A nanobody against the MI domain of Cwc22

How does a nanobody grip a surface where acidic, basic and hydrophobic side chains lie side by side? That is the problem posed by this site, made of helices and loops, on the MI domain of the pre-mRNA-splicing factor Cwc22 from Aspergillus fumigatus. Covering its hydrophobic patches means also accommodating the charges around them.

Target sequence: NLRRTIYLTIMSSIDFEECCHKLMKISLPPGLEPELPSMIIECCSQERTYSKFYGLIGERFAKINRLWSDLFEAAFAKYYDTIHRYETNRLRNIARFFGHMLSTDAIGWHVMSVIHL

Starting nanobody: EVQLLESGGGLVQPGGSLRLSCAASGFTVSLNVLYWVRQAPGKGPEWVSTIVGLRGRAYYADSVKGRFTISRDNSKNTLYLQMNSLRAEDTAVYYCAKALFGLGSYYFDYRGQGTLVTVSS

Computed backbone of the complex, before any changes:
């Protein structure tokens, strides 16, 4: 139910400003906050080509609250750990999403340490 | 594959302390989002605390702030909850749990069997 609500909010929004506004209104039960970064990245991965719409949403959330930046950093580690499960197109979209997050300092570059493991 | 095993619960008087442990296998605690959740008799699950990823920042429910401390020992792949100044309302079965990004995660999908904490005179 929560995942569907987030999905429909993302897909029904005209631009990233409207999307962020709507997403901020969603009442997330405590402890379910990881669902939001997860759905943003999942929706991004499903697009035919990367859209900066997703990077801008991720950046906005990561910059307003340390919890969100922490959760996007954890998502980076999770998607890197499962990189072999994604088709090339999906992987490209996810990589560009995180590229945006890193280049705008929305998440810390220390996450790259998981690549050397 | 993923396993979580809670321990350290017991009977303690109000004002007392306990330290709960959660031994994890099948994943690396320092790369994940981990929770403590509790369930009091006849009530639904209540989020207690979260520790997040590489930075290891901790977050707490208002009801436990200043009394409980979540921590982890990465060399032992183990999560802890230090509980001080315990109150009767802290009585519950305590579970640790691991978040699943994008898989419809719920606290109890990856929790262990739980450990009972009873705070009573």
């Amino acid at each position: 139910n929560l995942r569907r609500t987030i999905y429909l909010t993302i897909m029904s929004s005209i631009d990233f400003e409207e999307c962020c506004h709507k997403l901020m209104k969603i009442s997330l039960p405590p402890g379910l906050e990881p669902e939001l970064p997860s759905m943003i990245i999942e929706c991004c991965s499903q697009e035919r080509t990367y859209s900066k719409f997703y990077g801008l949403i991720g950046e906005r959330f990561a910059k307003i609250n340390r919890l969100w930046s922490d959760l996007f950093e954890a998502a980076f580690a999770k998607y890197y750990d499962t990189i072999h499960r994604y088709e090339t197109n999906r992987l490209r979209n996810i990589a560009r999403f995180f590229g945006h997050m890193l280049s705008t300092d929305a998440i810390g570059w220390h996450v790259m340490s998981v690549i050397h493991l | 594959e993923v396993q979580l095993l809670e321990s350290g619960g017991g009977l303690v008087q109000p004002g007392g302390s306990l330290r709960l442990s959660c031994a994890a296998s099948g994943f690396t605690v320092s790369l994940n989002v981990l929770y403590w959740v509790r369930q009091a008799p006849g009530k639904g699950p209540e989020w207690v605390s979260t520790i997040v990823g590489l930075r290891g920042r901790a977050y707490y429910a208002d009801s436990v702030k200043g009394r409980f401390t979540i921590s982890r020992d990465n060399s032992k792949n183990t999560l802890y909850l230090q509980m001080n100044s315990l109150r009767a309302e802290d009585t519950a079965v305590y579970y640790c749990a691991k978040a699943l990004f994008g898989l419809g995660s719920y606290y109890f999908d990856y929790r262990g069997q739980g450990t009972l904490v009873t705070v009573s005179s």

Every structure and binding outcome here comes from a structure prediction model, not from measurement. Residues are numbered sequentially along each chain, without an antibody numbering scheme. Each trial mutates the best design so far, which we call the reference.

1. We begin with R57→H in CDR2 and G104→Y in CDR3. R57 forms a salt bridge with target D70 but lies against the like-charged target R66, while G104 grazes target R3. The pair scores level with the reference and is set aside. H57 hydrogen-bonds to both R66 and D70, and Y104 still only grazes R3. The mutations may each be neutral, or they may cancel.

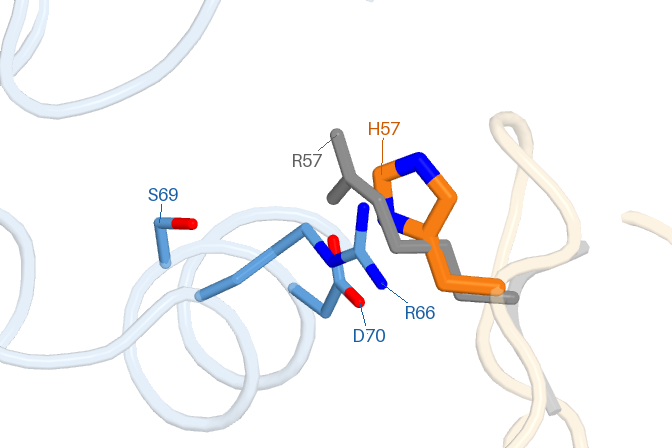
R57→H beside target R66, S69 and D70, with the old side chain gray, the new one orange and target residues blue. Only one of the repeated predictions is pictured each time, with dashes for its possible hydrogen bonds; a bond that most other predictions lack is treated as absent in the text.

2. Next come G102→W and S105→K in CDR3. The G102 backbone hydrogen-bonds to target S38, and S105 to target E35. This variant ranks far lower, and the model cannot place it reliably. Tryptophan may crowd the spot where glycine approaches the helix, but either mutation could be responsible.

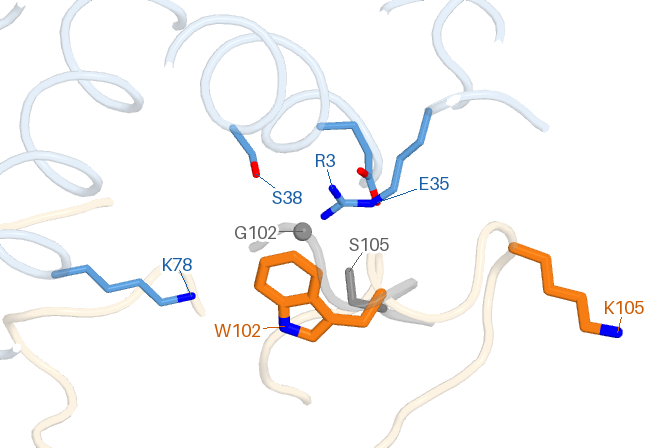
G102→W and S105→K with target R3, E35, S38 and K78, the old binder laid onto the new pose.

3. Y106→S replaces a CDR3 tyrosine that has no lasting contact with the target. The design scores above the reference, so S106 is carried forward. Serine has no steady partner either, and the contacts do not explain the gain. Perhaps a smaller side chain lets the loop settle more easily.

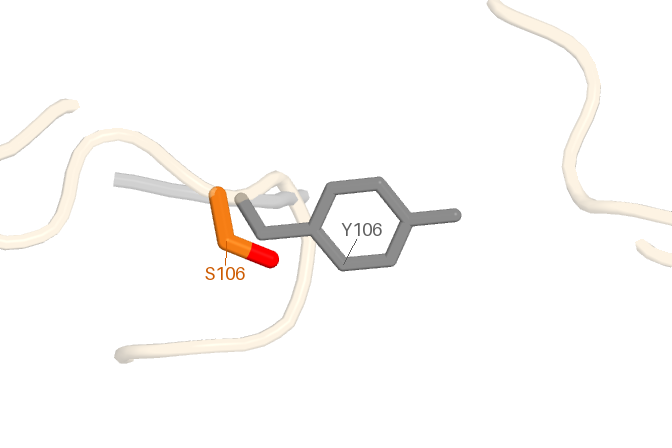
Y106→S, with no target residue near enough to draw.

4. F101→Y adds a hydroxyl to a CDR3 ring nestled among target P34, A74, A75 and K78. It ranks lower. Tyrosine trades P34 for target S38 and hydrogen-bonds to the backbone of target L71. That bond probably does not repay the cost of putting a polar group in a largely nonpolar niche.

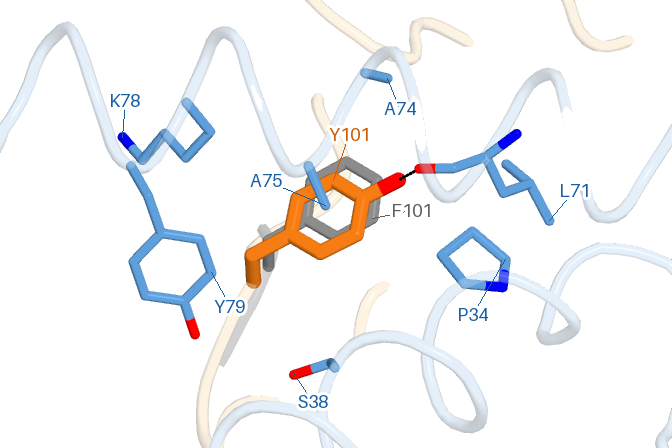
F101→Y among target P34, S38, L71, A74, A75, K78 and Y79.

5. Now we take Y59→I in CDR2 with L103→Y in CDR3. Y59 rests on target L67 and hydrogen-bonds to target D70, while L103 brushes target R3. The result scores below the reference. I59 keeps L67 but loses the hydrogen bond, and Y103 remains peripheral. The missing bond is a plausible cause, though the pair does not isolate it.

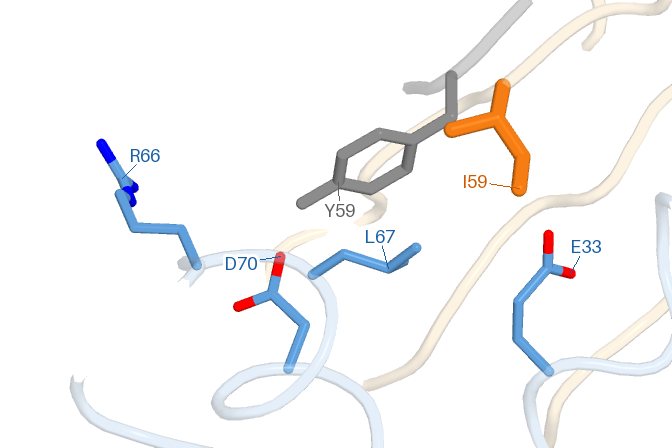
Y59→I with target E33, R66, L67 and D70.

6. V52→R changes a CDR2 valine that sits against target D70 and L71. The variant scores far below the reference, with no dependable bound arrangement. Despite the nearby acid, a long, charged side chain probably cannot fit where the compact valine does.

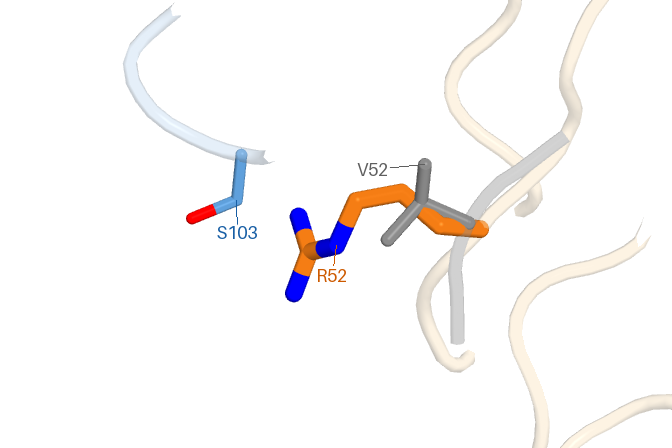
V52→R with target S103, the old binder laid onto the new pose.

7. G104→E puts an acid at the CDR3 glycine that skims target R3. This one ranks lower. E104 gains a backbone hydrogen bond to R3 and a salt bridge to target K78, while binder V52 loses target L71. Exposed polar bonds may be worth less than that packing, or than glycine's flexibility.

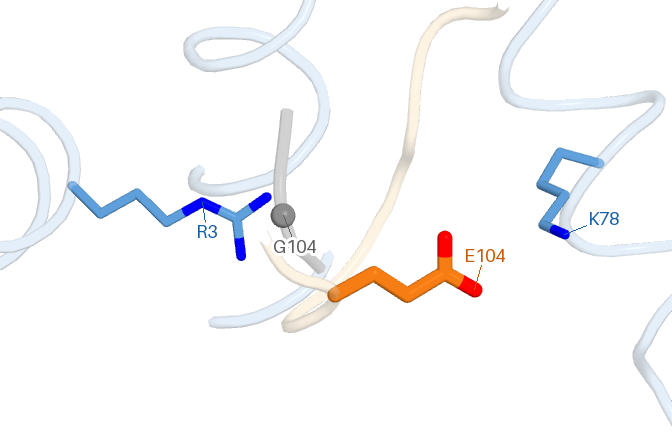
G104→E with target R3 and K78.

8. R55→K alters a CDR2 arginine that leans on target H110 and forms a salt bridge with target E73. The ranking is essentially unchanged, and the reference keeps arginine. Lysine retains H110 and gives up E73, which suggests that this salt bridge contributes little.

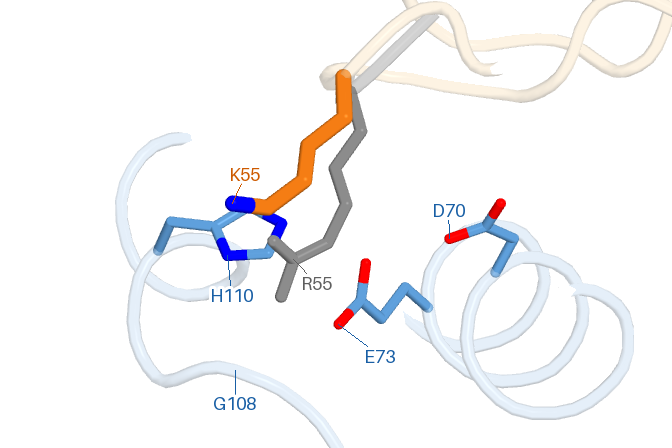
R55→K with target D70, E73, G108 and H110.

9. In CDR1, Y35→H replaces a tyrosine that covers target G31 and hydrogen-bonds to its backbone. Histidine scores below the reference. It preserves both interactions, so the contacts offer no clear explanation. The smaller, more polar ring may fit this target loop less snugly.

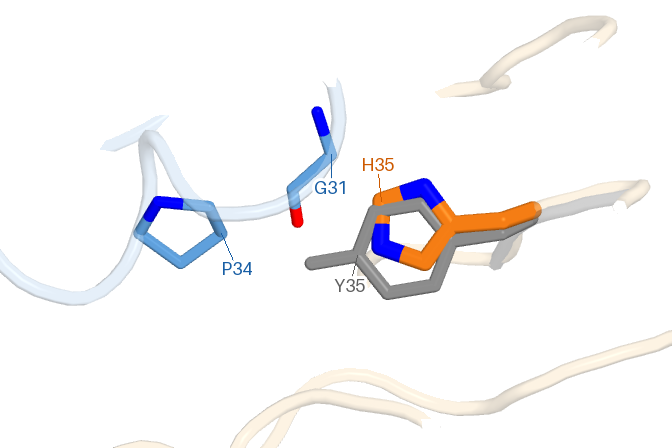
Y35→H with target G31 and P34.

10. Y59→W enlarges the CDR2 ring that touches target L67 and hydrogen-bonds to target D70. It ranks far lower, and its placement on the target is uncertain. Both isoleucine and tryptophan lack tyrosine's hydroxyl and differ from it in shape, so this position may need both features.

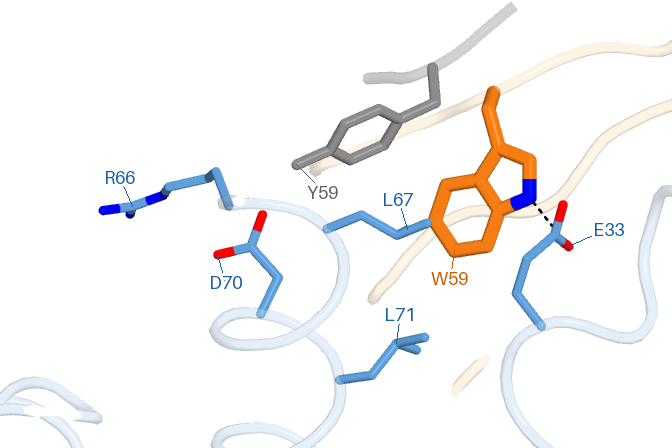
Y59→W with target E33, R66, L67, D70 and L71.

11. V33→Y in CDR1 comes with L103→W in CDR3. V33 contacts target L71, and L103 hardly reaches target R3. Together they score below the reference. Y33 keeps L71 and extends to target G31, E33 and P34, while W103 makes only glancing contacts. Meanwhile binder V52 loses L71 and binder A99 loses P34, so the added bulk from either mutation may displace existing packing.

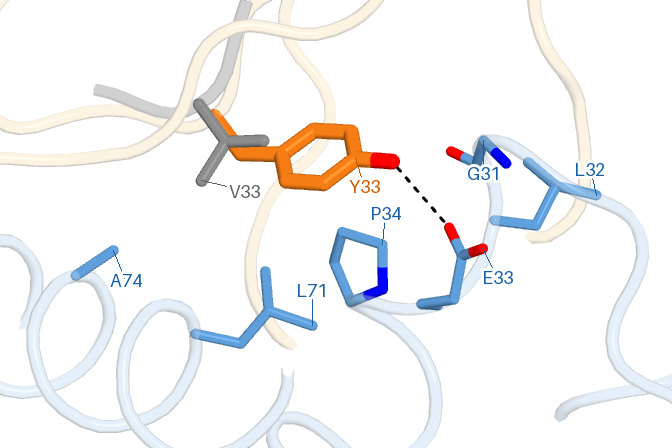
V33→Y with target G31, L32, E33, P34, L71 and A74.

12. L103→D puts a charge at the CDR3 position that brushes target R3. It ranks about even with the reference and is not kept. D103 forms a salt bridge with target K78, but at the rim of the interface, competition from water probably leaves little net benefit.

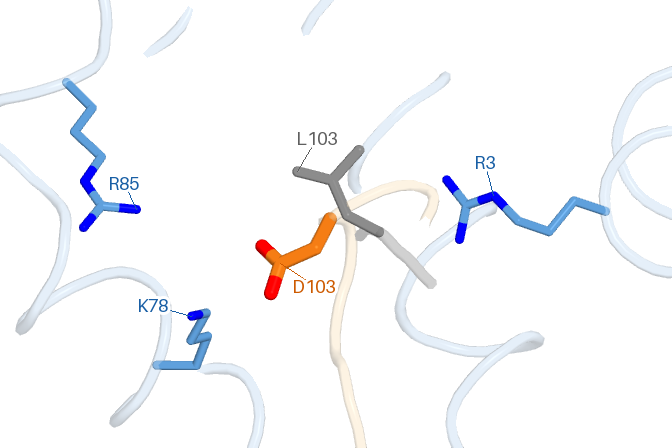
L103→D with target R3, K78 and R85.

13. R57→H returns, this time alone, replacing the arginine that pairs with target D70 and presses against target R66. The design ranks higher and becomes the reference. H57 lies against both residues and hydrogen-bonds to D70. A mostly neutral histidine likely satisfies the acid without repelling the neighbouring arginine.

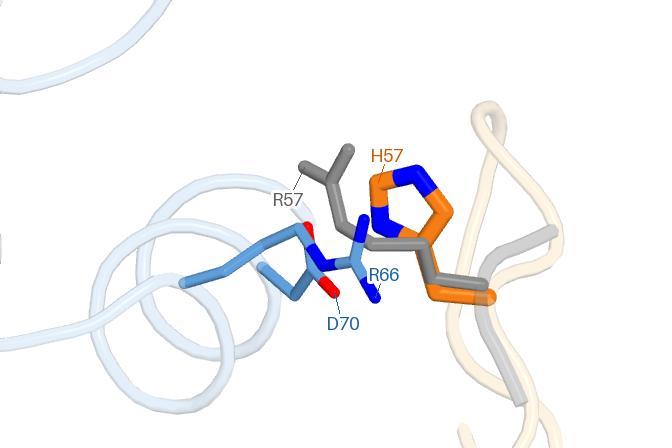
R57→H with target R66 and D70.

14. Y107→W enlarges a CDR3 aromatic residue that rests on target L32. The two designs score alike, so tyrosine stays. Tryptophan rests on the same leucine, which suggests that either ring covers it adequately.

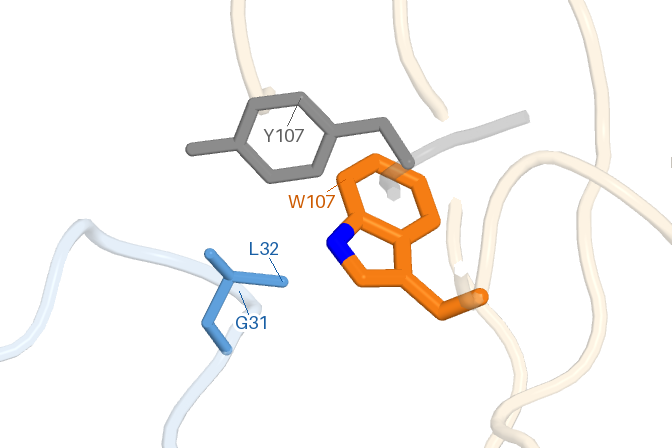
Y107→W with target G31 and L32, the old binder laid onto the new pose.

15. G104→Y now appears on its own, at the glycine that grazes target R3. It probably ranks lower, though this is not certain. Y104 only skims target R3 and E35, so it may cost flexibility for little return. Such a penalty could have masked the benefit of H57 in trial 1.

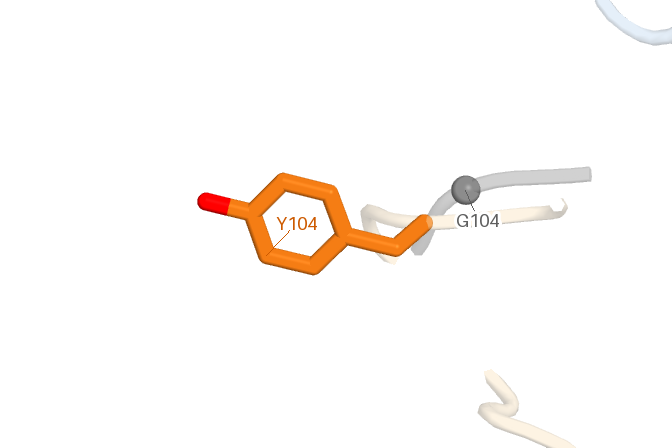
G104→Y, with no target residue near enough to draw.

16. L31→R changes a CDR1 leucine in light contact with target A74, A77 and V114. Arginine scores far below the reference. It touches V114 and makes a salt bridge with target D81, but that apparently does not compensate for bringing a charge onto a nonpolar patch.

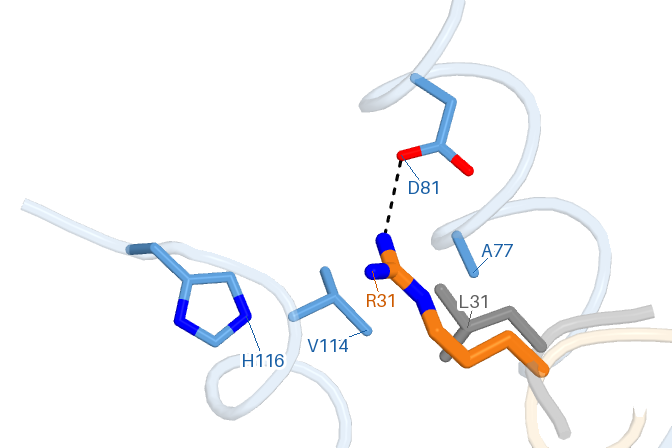
L31→R with target A77, D81, V114 and H116.

17. S30→R in CDR1 is paired with A99→F in CDR3. S30 has no steady partner, and A99 touches target P34. The pair scores above the reference, and both are carried forward. F99 spreads across target P34, E35 and S38, whereas R30 merely grazes target L117. The ring plausibly fills spare room, but neither mutation is tested alone, so the credit stays with the pair.

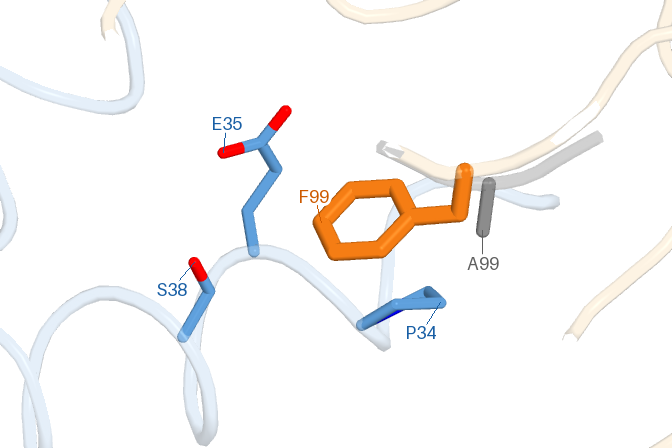
A99→F with target P34, E35 and S38.

18. G102→V and L103→Q change neighbours in CDR3. G102 hydrogen-bonds through its backbone to target S38, and L103 brushes target R3. The variant ranks lower. V102 loses that bond and meets target T82, Q103 skims target R85, and the backbone of binder F101 now bonds to S38. The loop seems to shift. As in trial 2, losing glycine is a likely cause, but a second mutation clouds the reading.

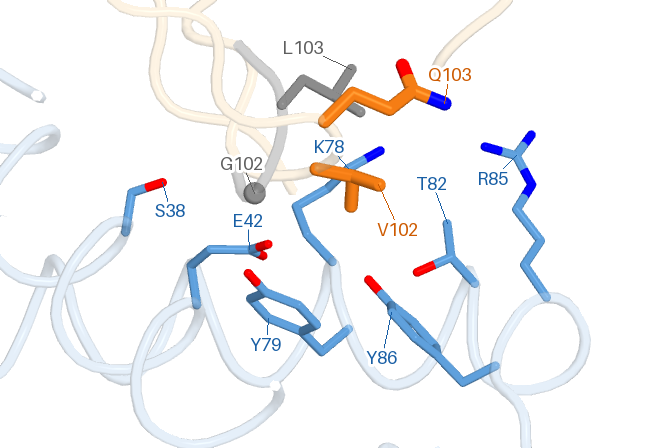
G102→V and L103→Q with target S38, E42, K78, Y79, T82, R85 and Y86.

The best design overall comes from trial 17. It carries S30→R, R57→H, A99→F and Y106→S, ranks far higher than the start, and has a confidently predicted interface.

Final nanobody: EVQLLESGGGLVQPGGSLRLSCAASGFTVRLNVLYWVRQAPGKGPEWVSTIVGLRGHAYYADSVKGRFTISRDNSKNTLYLQMNSLRAEDTAVYYCAKFLFGLGSSYFDYRGQGTLVTVSS

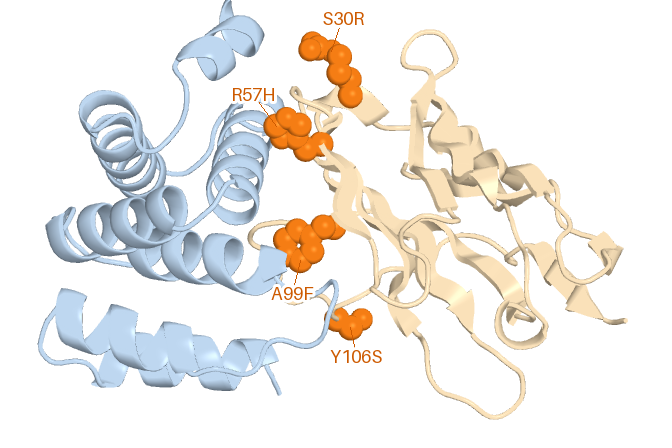
The final complex, with the target pale blue, the binder pale orange and side chains that differ from the start as orange spheres.

So what does this target want? At the centre, the predictions favor compact hydrophobic side chains at binder positions 33 and 52 against target L71, and phenylalanine at 101 over target A74 and A75. They favor tyrosine at 35 for the backbone of target G31, beside framework W47. Target D70 is best served by tyrosine at 59 and by histidine at 57, which avoids a positive charge next to target R66.

In CDR3, the favored design has phenylalanine at 99 over target P34, tested only alongside binder R30. It keeps glycine at 102 and 104, with a small serine at 106 and an aromatic ring at 107 on target L32. Binder positions 55 and 103 tolerate some change.

The predictions disfavor arginine at binder positions 31 and 52, a larger ring at 59 and a hydroxyl at 101. They also give little reason to chase salt bridges at the rim, since none of the variants that add one to target K78 or D81 ranks higher.